The target is a Gag P30 core shell domain-containing protein from Chiloscyllium punctatum: MVILGIKEAAPRSQNFVKSFEVRQEKDETPSAFLKRLKEATRKYSGMDPDNPLAEGLLKVQFVTKSWPDIQKKLQKLDGWSERQMEELLREAQKVYVKRED

The starting binder is a 124-residue nanobody: EVQLVESGGGLVRAGGSLRLSCAASLRSSYLRIILMGWFRQDPGKEREFVAAILWSDGVTSYPDSVKGRFTISKDNARNAVYLQMNNLKPEDTAVYYCAVFALNTRRLESKLYWGQGTQVTVSS

The predicted pose of the binder on its target:
């Protein structure tokens, strides 16, 4: 992956809209994806990604913007919106590592 | 689909106040509001975040440029948010857009929807 092309590209816009356009790339790890979501939130909105408003927003984005196989797994978790982000990340990583082989 | 209607913009002198309103119409029972907020835009520039409120528990966020002067609030029954803008400055002049981040629970998709915008002009 071109590091500068995805994370540090000079977008047409630096507004909050760009944080909502972030989607997981097929070969991107769930951890890297979540990091990109957090960085986009900080960069485009100025919000601390660790505050409760940002956390609620990030959880929804993480689940709905993950690659389809991971999204399918996460949507089956009862009450996923009430679960900790750490747990959602762990479940996403299980799907990711099992894709190969 | 979500439709947003803003109102309350206008012309005001520096130091004055305005209150913006926005109501969301959710076109499907599968849509849930996650967050509503306000953004503003000067001609030729990008939209700037102004205020947001999380629908579930009312937690708010503001950038430093408006913190202490602007207050966002919500009315759950009307799917509406309000922006109280006090001590307005000429640099607050912009088109103000209401936005809603909504989840479609059937398709498990989330999207940011925008209103048409309302002009706020602050004269010295």
């Amino acid at each position: 992956m071109v590091i500068l092309g995805i994370k540090e590209a000079a977008p047409r816009s630096q507004n909050f809209v760009k944080s909502f356009e972030v989607r997981q790339e097929k070969d991107e790890t769930p951890s890297a994806f979540l990091k990109r979501l957090k960085e986009a939130t900080r960069k485009y909105s100025g919000m601390d990604p660790d505050n409760p408003l940002a956390e609620g927003l990030l959880k929804v984005q993480f689940v709905t913007k993950s690659w389809p196989d991971i999204q399918k797994k996460l949507q089956k978790l009862d009450g996923w919106s009430e679960r900790q982000m750490e747990e959602l990340l762990r479940e996403a990583q299980k799907v990711y590592v099992k894709r190969e082989d | 689909e979500v439709q947003l209607v803003e109102s309350g913009g206008g012309l005001v002198r520096a130091g004055g106040s305005l209150r913006l309103s926005c109501a969301a119409s959710l076109r499907s029972s599968y849509l849930r509001i996650i967050l509503m907020g306000w953004f503003r835009q000067d001609p030729g520039k990008e939209r700037e975040f102004v205020a947001a409120i999380l629908w579930s528990d009312g937690v708010t966020s503001y950038p430093d440029s408006v913190k202490g002067r602007f207050t966002i609030s919500k009315d759950n029954a009307r799917n509406a948010v309000y922006l109280q803008m006090n001590n307005l400055k000429p640099e607050d002049t912009a088109v103000y857009y209401c936005a809603v981040f909504a989840l479609n629970t059937r398709r498990l998709e989330s999207k940011l929807y925008w209103g048409q915008g309302t002009q706020v002009t602050v004269s010295s």

Residues are numbered sequentially along each chain, not by an antibody scheme. The site is mostly helical, with a hydrophobic face formed by target Phe16, Val17, Phe20, Leu53, Leu57 and Val60. Around it lie the target's polar Gln61, Thr64, Lys65, Gln71 and Gln75, as well as Trp80 and a loop carrying Met47. All three CDRs and part of the nanobody's framework meet this surface. Nothing here comes from experiment: structures and binding effects alike are computational predictions. Each design is compared with its parent, the best design up to that point.

Mutating Arg32 to Lys, Ile34 to Val and Leu108 to Ile in the binder is predicted to favor binding. In CDR1, position 32 has no steady target contact before or after, and the smaller Val34 still meets target Val60. In CDR3, Ile108 lies against target Thr64, Gln71 and Gln75 and keeps the backbone hydrogen bond to Gln71, just as leucine does. These unchanged contacts do not explain the gain. All three mutations carry forward into the new parent.

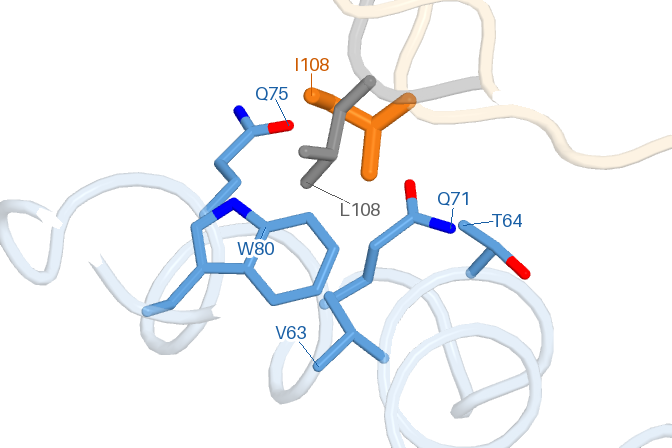
Leu108 to Ile near target Thr64, Gln71 and Gln75, with the old side chain gray, the new one orange and the target's residues blue. Dashes in these pictures mark polar contacts in a single prediction; the discussion ignores those that don't recur across predictions.

For the variant with Val34 to Thr and Leu103 to Tyr, predicted affinity holds about steady. Thr34, similar in shape to valine, stays against target Val60. In CDR3, Tyr103 keeps leucine's contact with target Trp80 and also reaches Val60. The pose shifts: the binder gains contacts at target Phe16 and Val17 but loses some at Met47 and Leu53, so the changes may cancel. The parent stays.

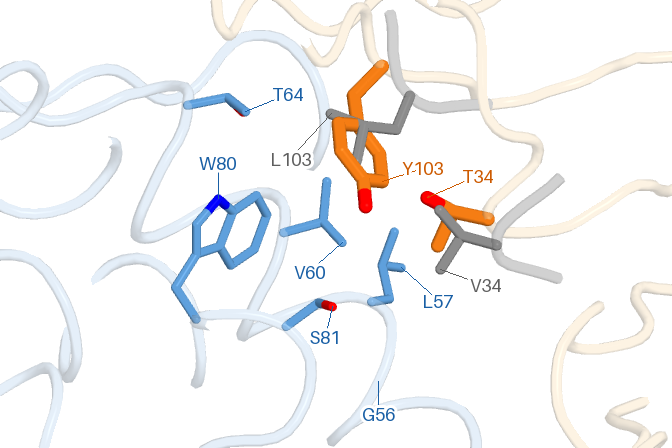
Leu103 to Tyr and Val34 to Thr, with target Val60 and Trp80.

According to the prediction, Ile108 to Glu with Ser110 to Asp makes the binder far worse at holding the target. No reliable pose emerges. In the parent, Ile108 rests against target Thr64, Gln71 and Gln75, while Ser110, also in CDR3, hydrogen bonds to Thr64. Two carboxylates may be too costly to strip of water here, even with target Lys65 nearby. Neither mutation is kept.

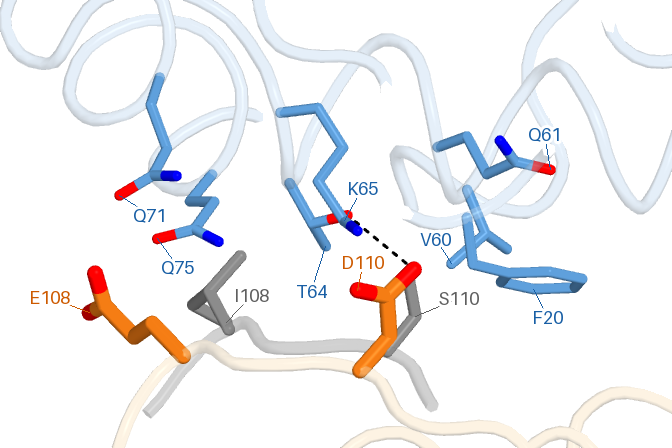
Ile108 to Glu and Ser110 to Asp, near target Thr64, Lys65, Gln71 and Gln75.

The predicted effect of Val59 to Asn with Leu112 to Arg is that binding gets much weaker. The complex cannot be modelled with confidence. The parent's Val59, in CDR2, touches target Pro52 and Leu53, and its Leu112, in CDR3, meets target Phe16 and Phe20. Both hydrophobic side chains become polar, and arginine's charge is a plausible mismatch for that aromatic patch, though the two effects cannot be separated. The parent is unchanged.

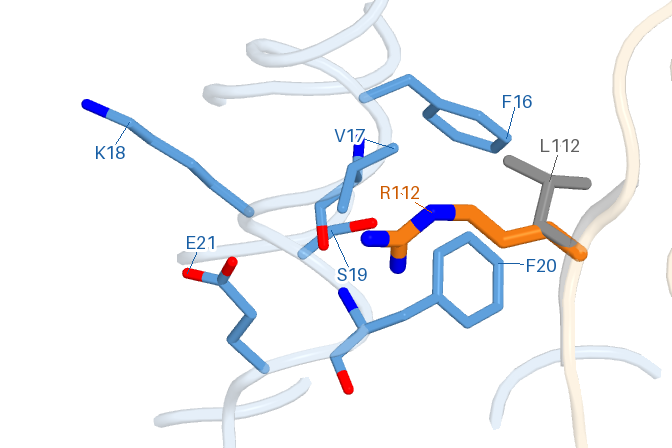
Leu112 to Arg near target Phe16 and Phe20, with the variant laid onto the parent's pose.

Phe101 to Met with Ser110 to Thr, both in CDR3, strongly disfavors binding in the model. Phe101 spans target Phe20, Leu57, Val60 and Gln61, whereas methionine reaches only Phe20 and Leu57. Thr110 still touches target Thr64, but its hydrogen bond goes to Gln61 instead. A flexible chain probably fills the space less well than a broad ring, and the redirected bond may add to the cost. Both mutations are dropped.

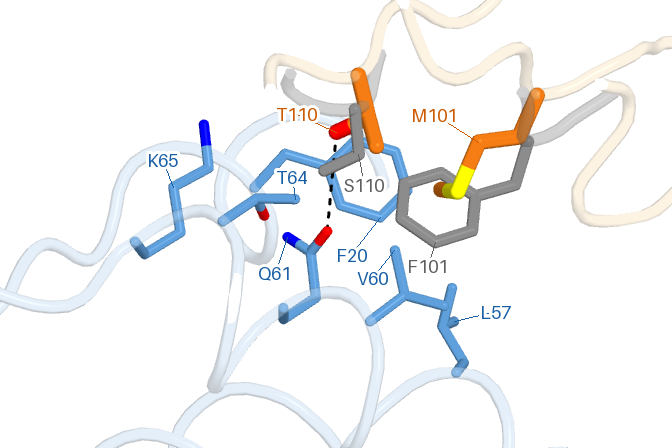
Phe101 to Met and Ser110 to Thr, among target Phe20, Leu57, Val60, Gln61 and Thr64.

With Leu35 to Gln and Leu103 to Asn, computed affinity declines sharply. The binder finds no dependable placement. In the parent, Leu35 of CDR1 sits against target Leu53 and Leu57, and Leu103 against target Trp80. Those contacts are nonpolar, so the new amides may give up water without finding hydrogen-bond partners. The parent stands.

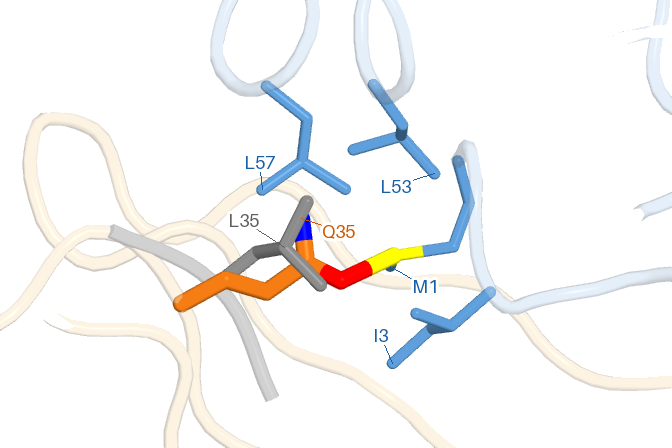
Leu35 to Gln, beside target Leu53 and Leu57.

Ser110 to Glu with Leu112 to Met is predicted to leave the binder far worse at holding the target. Locally, little looks amiss: Glu110 keeps the hydrogen bond to target Thr64 and adds a salt bridge to Lys65, while Met112 retains the contacts with target Phe16 and Phe20. However, binder Phe101 loses target Gln61, and binder Ile108 loses its backbone bond to Gln71. The longer side chains may unseat CDR3, which the salt bridge does not make up for. Neither mutation carries forward.

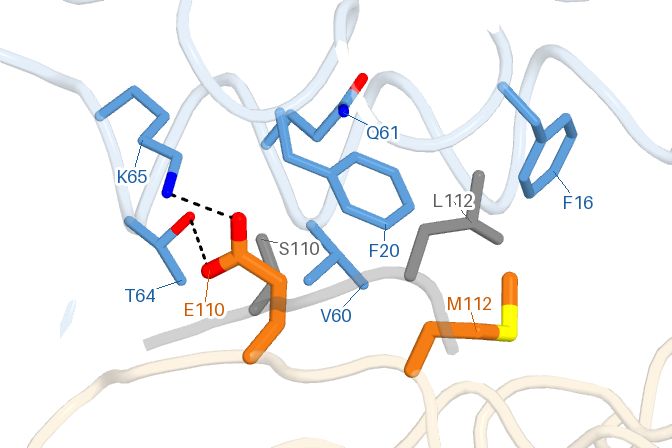
Ser110 to Glu and Leu112 to Met, with target Phe16, Phe20, Thr64 and Lys65.

The expected effect of Val59 to Ser with Ser61 to Trp, both in CDR2, is stronger binding. Ser59 keeps valine's contacts with target Pro52 and Leu53. Position 61 gives up a hydrogen bond to target Asn51 and a contact with Leu53, and its new indole lies across target Ser45, Gly46 and Met47. Covering this extra surface is a plausible source of the gain, although neither mutation is tested alone. This design becomes the parent.

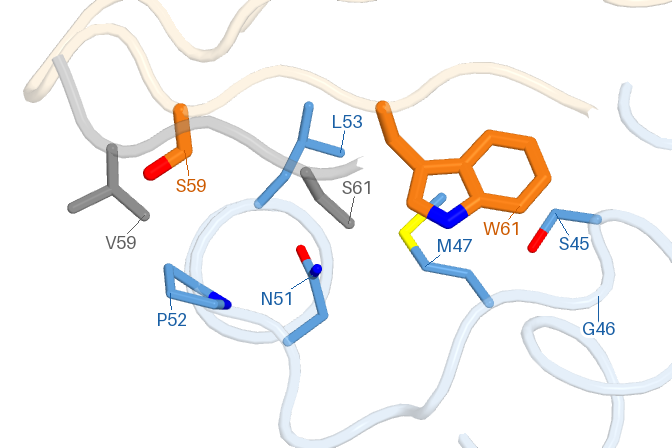
Ser61 to Trp and Val59 to Ser, near target Ser45, Gly46, Met47, Pro52 and Leu53.

In the prediction, Asp57 to Glu together with Leu112 to Gln heavily disfavors binding. Position 57, in CDR2, only grazes target Pro52 with either acid. Gln112 still meets target Phe20 but offers an amide where leucine offers hydrocarbon, and binder Phe101 loses target Gln61. Since position 57 is peripheral, the change at 112 is the likelier cause. The parent is retained.

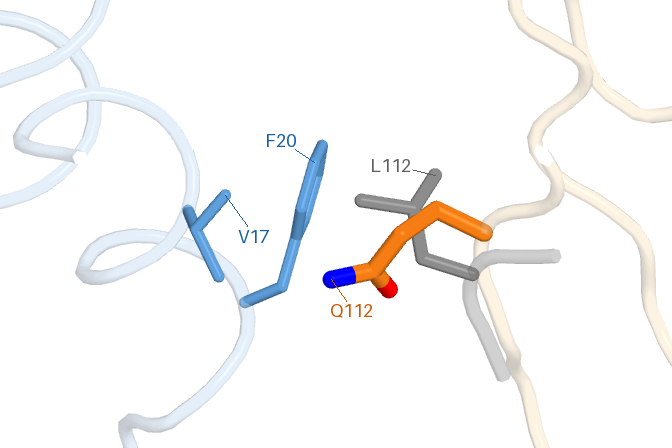
Leu112 to Gln, beside target Val17 and Phe20.

For the design with Ser59 to Ile and Ser110 to Lys, modelled affinity falls steeply. No credible pose is found. Isoleucine adds bulk where Ser59 meets target Pro52 and Leu53. Lysine replaces the small hydroxyl side chain bonded to target Thr64 with a long, positive one close to target Lys65, so crowding and repulsion are both possible. Both mutations are discarded.

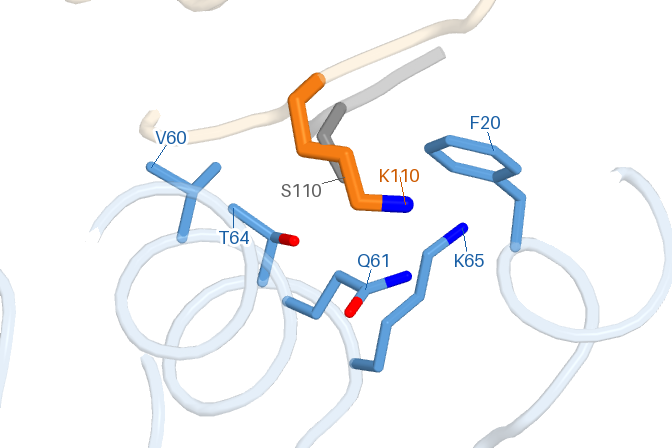
Ser110 to Lys near target Thr64 and Lys65, with the variant laid onto the parent's pose.

By the prediction, Leu35 to Phe with Phe101 to Thr gives the binder a far poorer hold on the target. Phe35 trades leucine's contact with target Leu57 for Phe16 and Leu53. Thr101 keeps only target Phe20, letting go of Leu57, Val60 and Gln61. A ring added in CDR1 apparently cannot replace the one removed from CDR3. The parent remains.

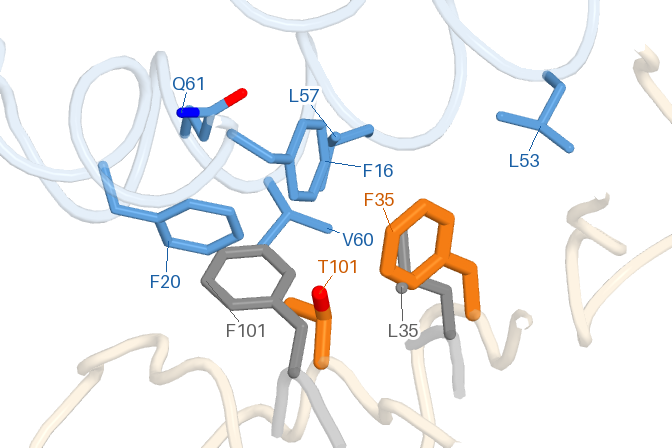
Phe101 to Thr and Leu35 to Phe, among target Phe16, Phe20, Leu53, Leu57 and Val60.

Leu54 to Pro, Ser59 to Asn and Thr60 to Ile, all in CDR2, are together predicted to weaken binding. Pro54 keeps target Leu53 but loses Gly56, and Asn59 keeps target Pro52 but loses Leu53. Ile60 lacks even threonine's faint contact with Leu53. Binder Phe49 gains a backbone hydrogen bond to target Ser13, but this seems not to offset the looser fit of CDR2. None of the three is kept.

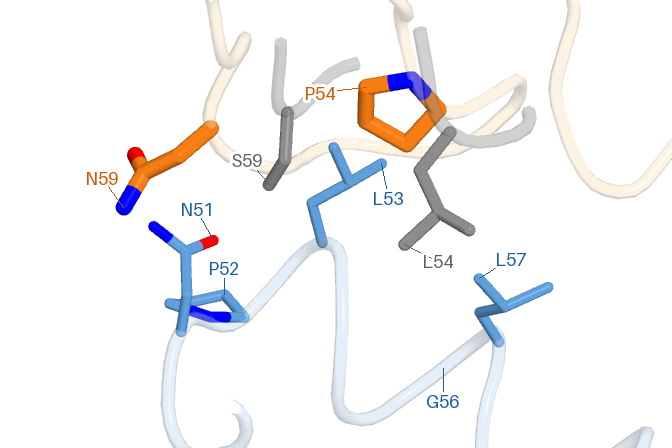
Leu54 to Pro and Ser59 to Asn, near target Pro52, Leu53 and Gly56.

Ser59 to Val with Ser110 to Ile is computed to disfavor binding strongly. Val59 makes the same contacts as serine, and binder Trp61 gains target Leu53. Ile110 cannot hydrogen bond to target Thr64 and meets Phe20 instead, while binder Phe101 loses target Leu57, Val60 and Gln61. Earlier parents carry Val59, so suspicion falls on Ile110, which may displace the phenylalanine. The parent is unchanged.

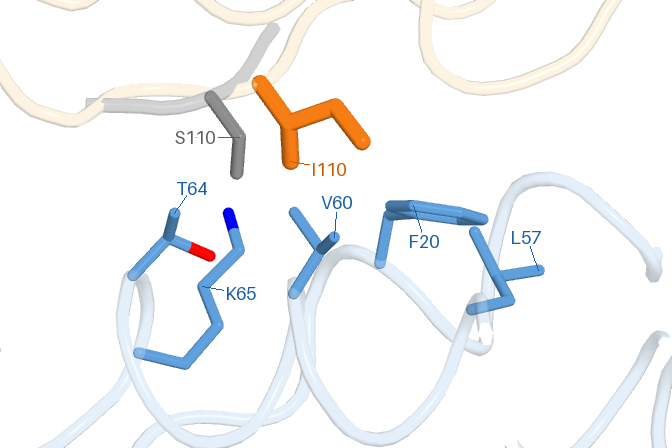
Ser110 to Ile, with target Phe20, Val60 and Thr64.

For the variant with Leu35 to Ala and Glu109 to Thr, predicted affinity improves. Ala35 only brushes target Leu57, which leucine contacts fully, and position 109 in CDR3 is marginal to target Thr64 either way. No new contact accounts for the gain. Relief of crowding or removal of a charge might contribute, but neither is isolated. Both mutations pass into the new parent.

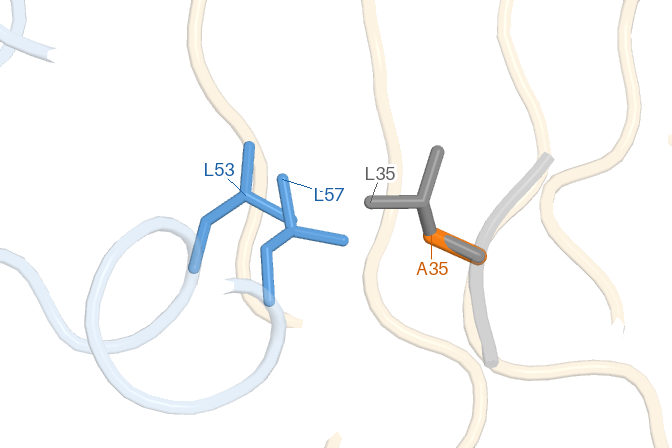
Leu35 to Ala, beside target Leu53 and Leu57.

According to the model, Asp57 to Gly with Leu112 to Tyr makes the binder worse at holding the target. Gly57 loses the slight contact with target Pro52. Tyr112 still meets target Phe20, but binder Phe101 no longer does, suggesting that the rings compete for room. Binder Phe49 also loses target Phe16, while binder Trp61 and Trp114 pick up target Asn51 and Phe16, respectively. The parent stays.

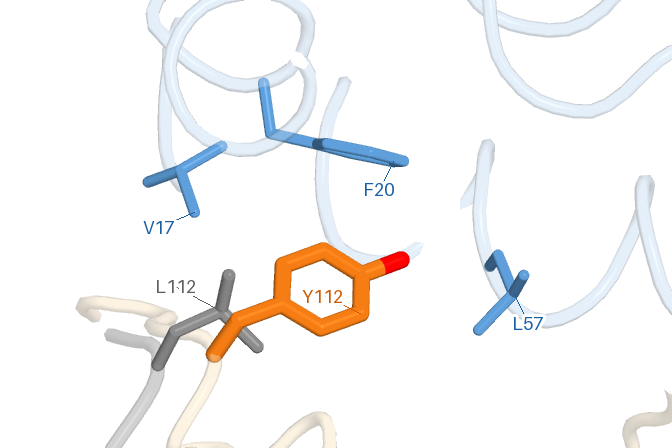
Leu112 to Tyr, near target Val17, Phe20 and Leu57.

The expected effect of Leu54 to Gln, Asp57 to Val and Phe101 to Leu is that binding weakens. The binder adopts a different pose. Gln54 meets target Pro52 in place of Leu53 and Gly56, and Val57 has no steady contact. Leu101 keeps target Leu57 but leaves Phe20, Val60 and Gln61 for Leu53 and Gly56. The replaced Leu54 and Phe101 may both help fix the binder's orientation. These mutations are dropped.

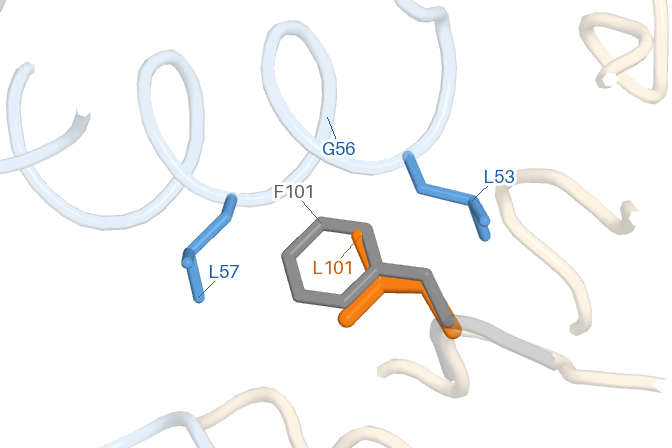
Phe101 to Leu near target Leu53, Gly56 and Leu57, with the parent laid onto the new pose.

The best design overall carries Lys32, Val34, Ala35, Ser59, Trp61, Ile108 and Thr109. It is predicted to bind far better than the starting nanobody, with a confidently modelled interface.

Its sequence is: EVQLVESGGGLVRAGGSLRLSCAASLRSSYLKIVAMGWFRQDPGKEREFVAAILWSDGSTWYPDSVKGRFTISKDNARNAVYLQMNNLKPEDTAVYYCAVFALNTRRITSKLYWGQGTQVTVSS

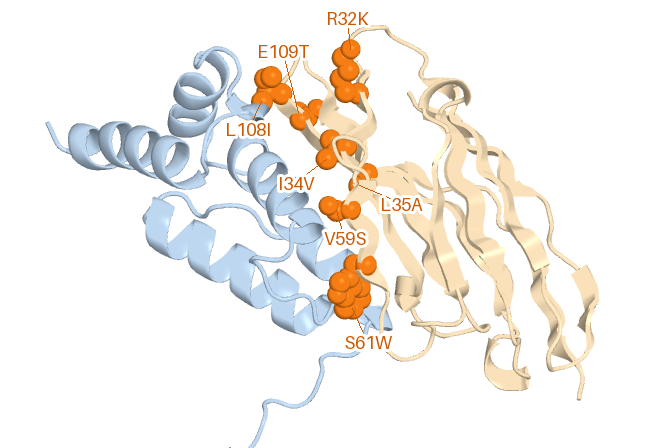
The whole final complex, with the target pale blue, the binder pale orange and the side chains that differ from the start as orange spheres.

The predictions favor a binder that covers the hydrophobic face with a well-seated CDR3, though every design changes several residues, so single-position preferences are inferences. The core is binder Phe101 across target Phe20, Leu57, Val60 and Gln61, with Leu112 against target Phe20 and a small Ser110 hydrogen bonding to target Thr64. Every design that replaces any of these three fares worse. Binder Ile108 adds a backbone bond to target Gln71, and Leu103 covers target Trp80, where tyrosine also seems tolerated.

In CDR2, the favored combination is Leu54 against target Leu53 and Gly56, a small Ser59 by target Pro52, and a broad Trp61 over target Gly46 and Met47. In CDR1, compact Val34 and Ala35 suffice. The framework, never mutated here, supplies Phe39 and Phe49 at target Phe16, Trp114 at target Val17, and backbone bonding from Phe49 to target Ser13. The predictions argue against charges or amides facing the hydrophobic patches, anything larger than serine at 110, and any new contact, even a salt bridge, that comes at the expense of Phe101's fit.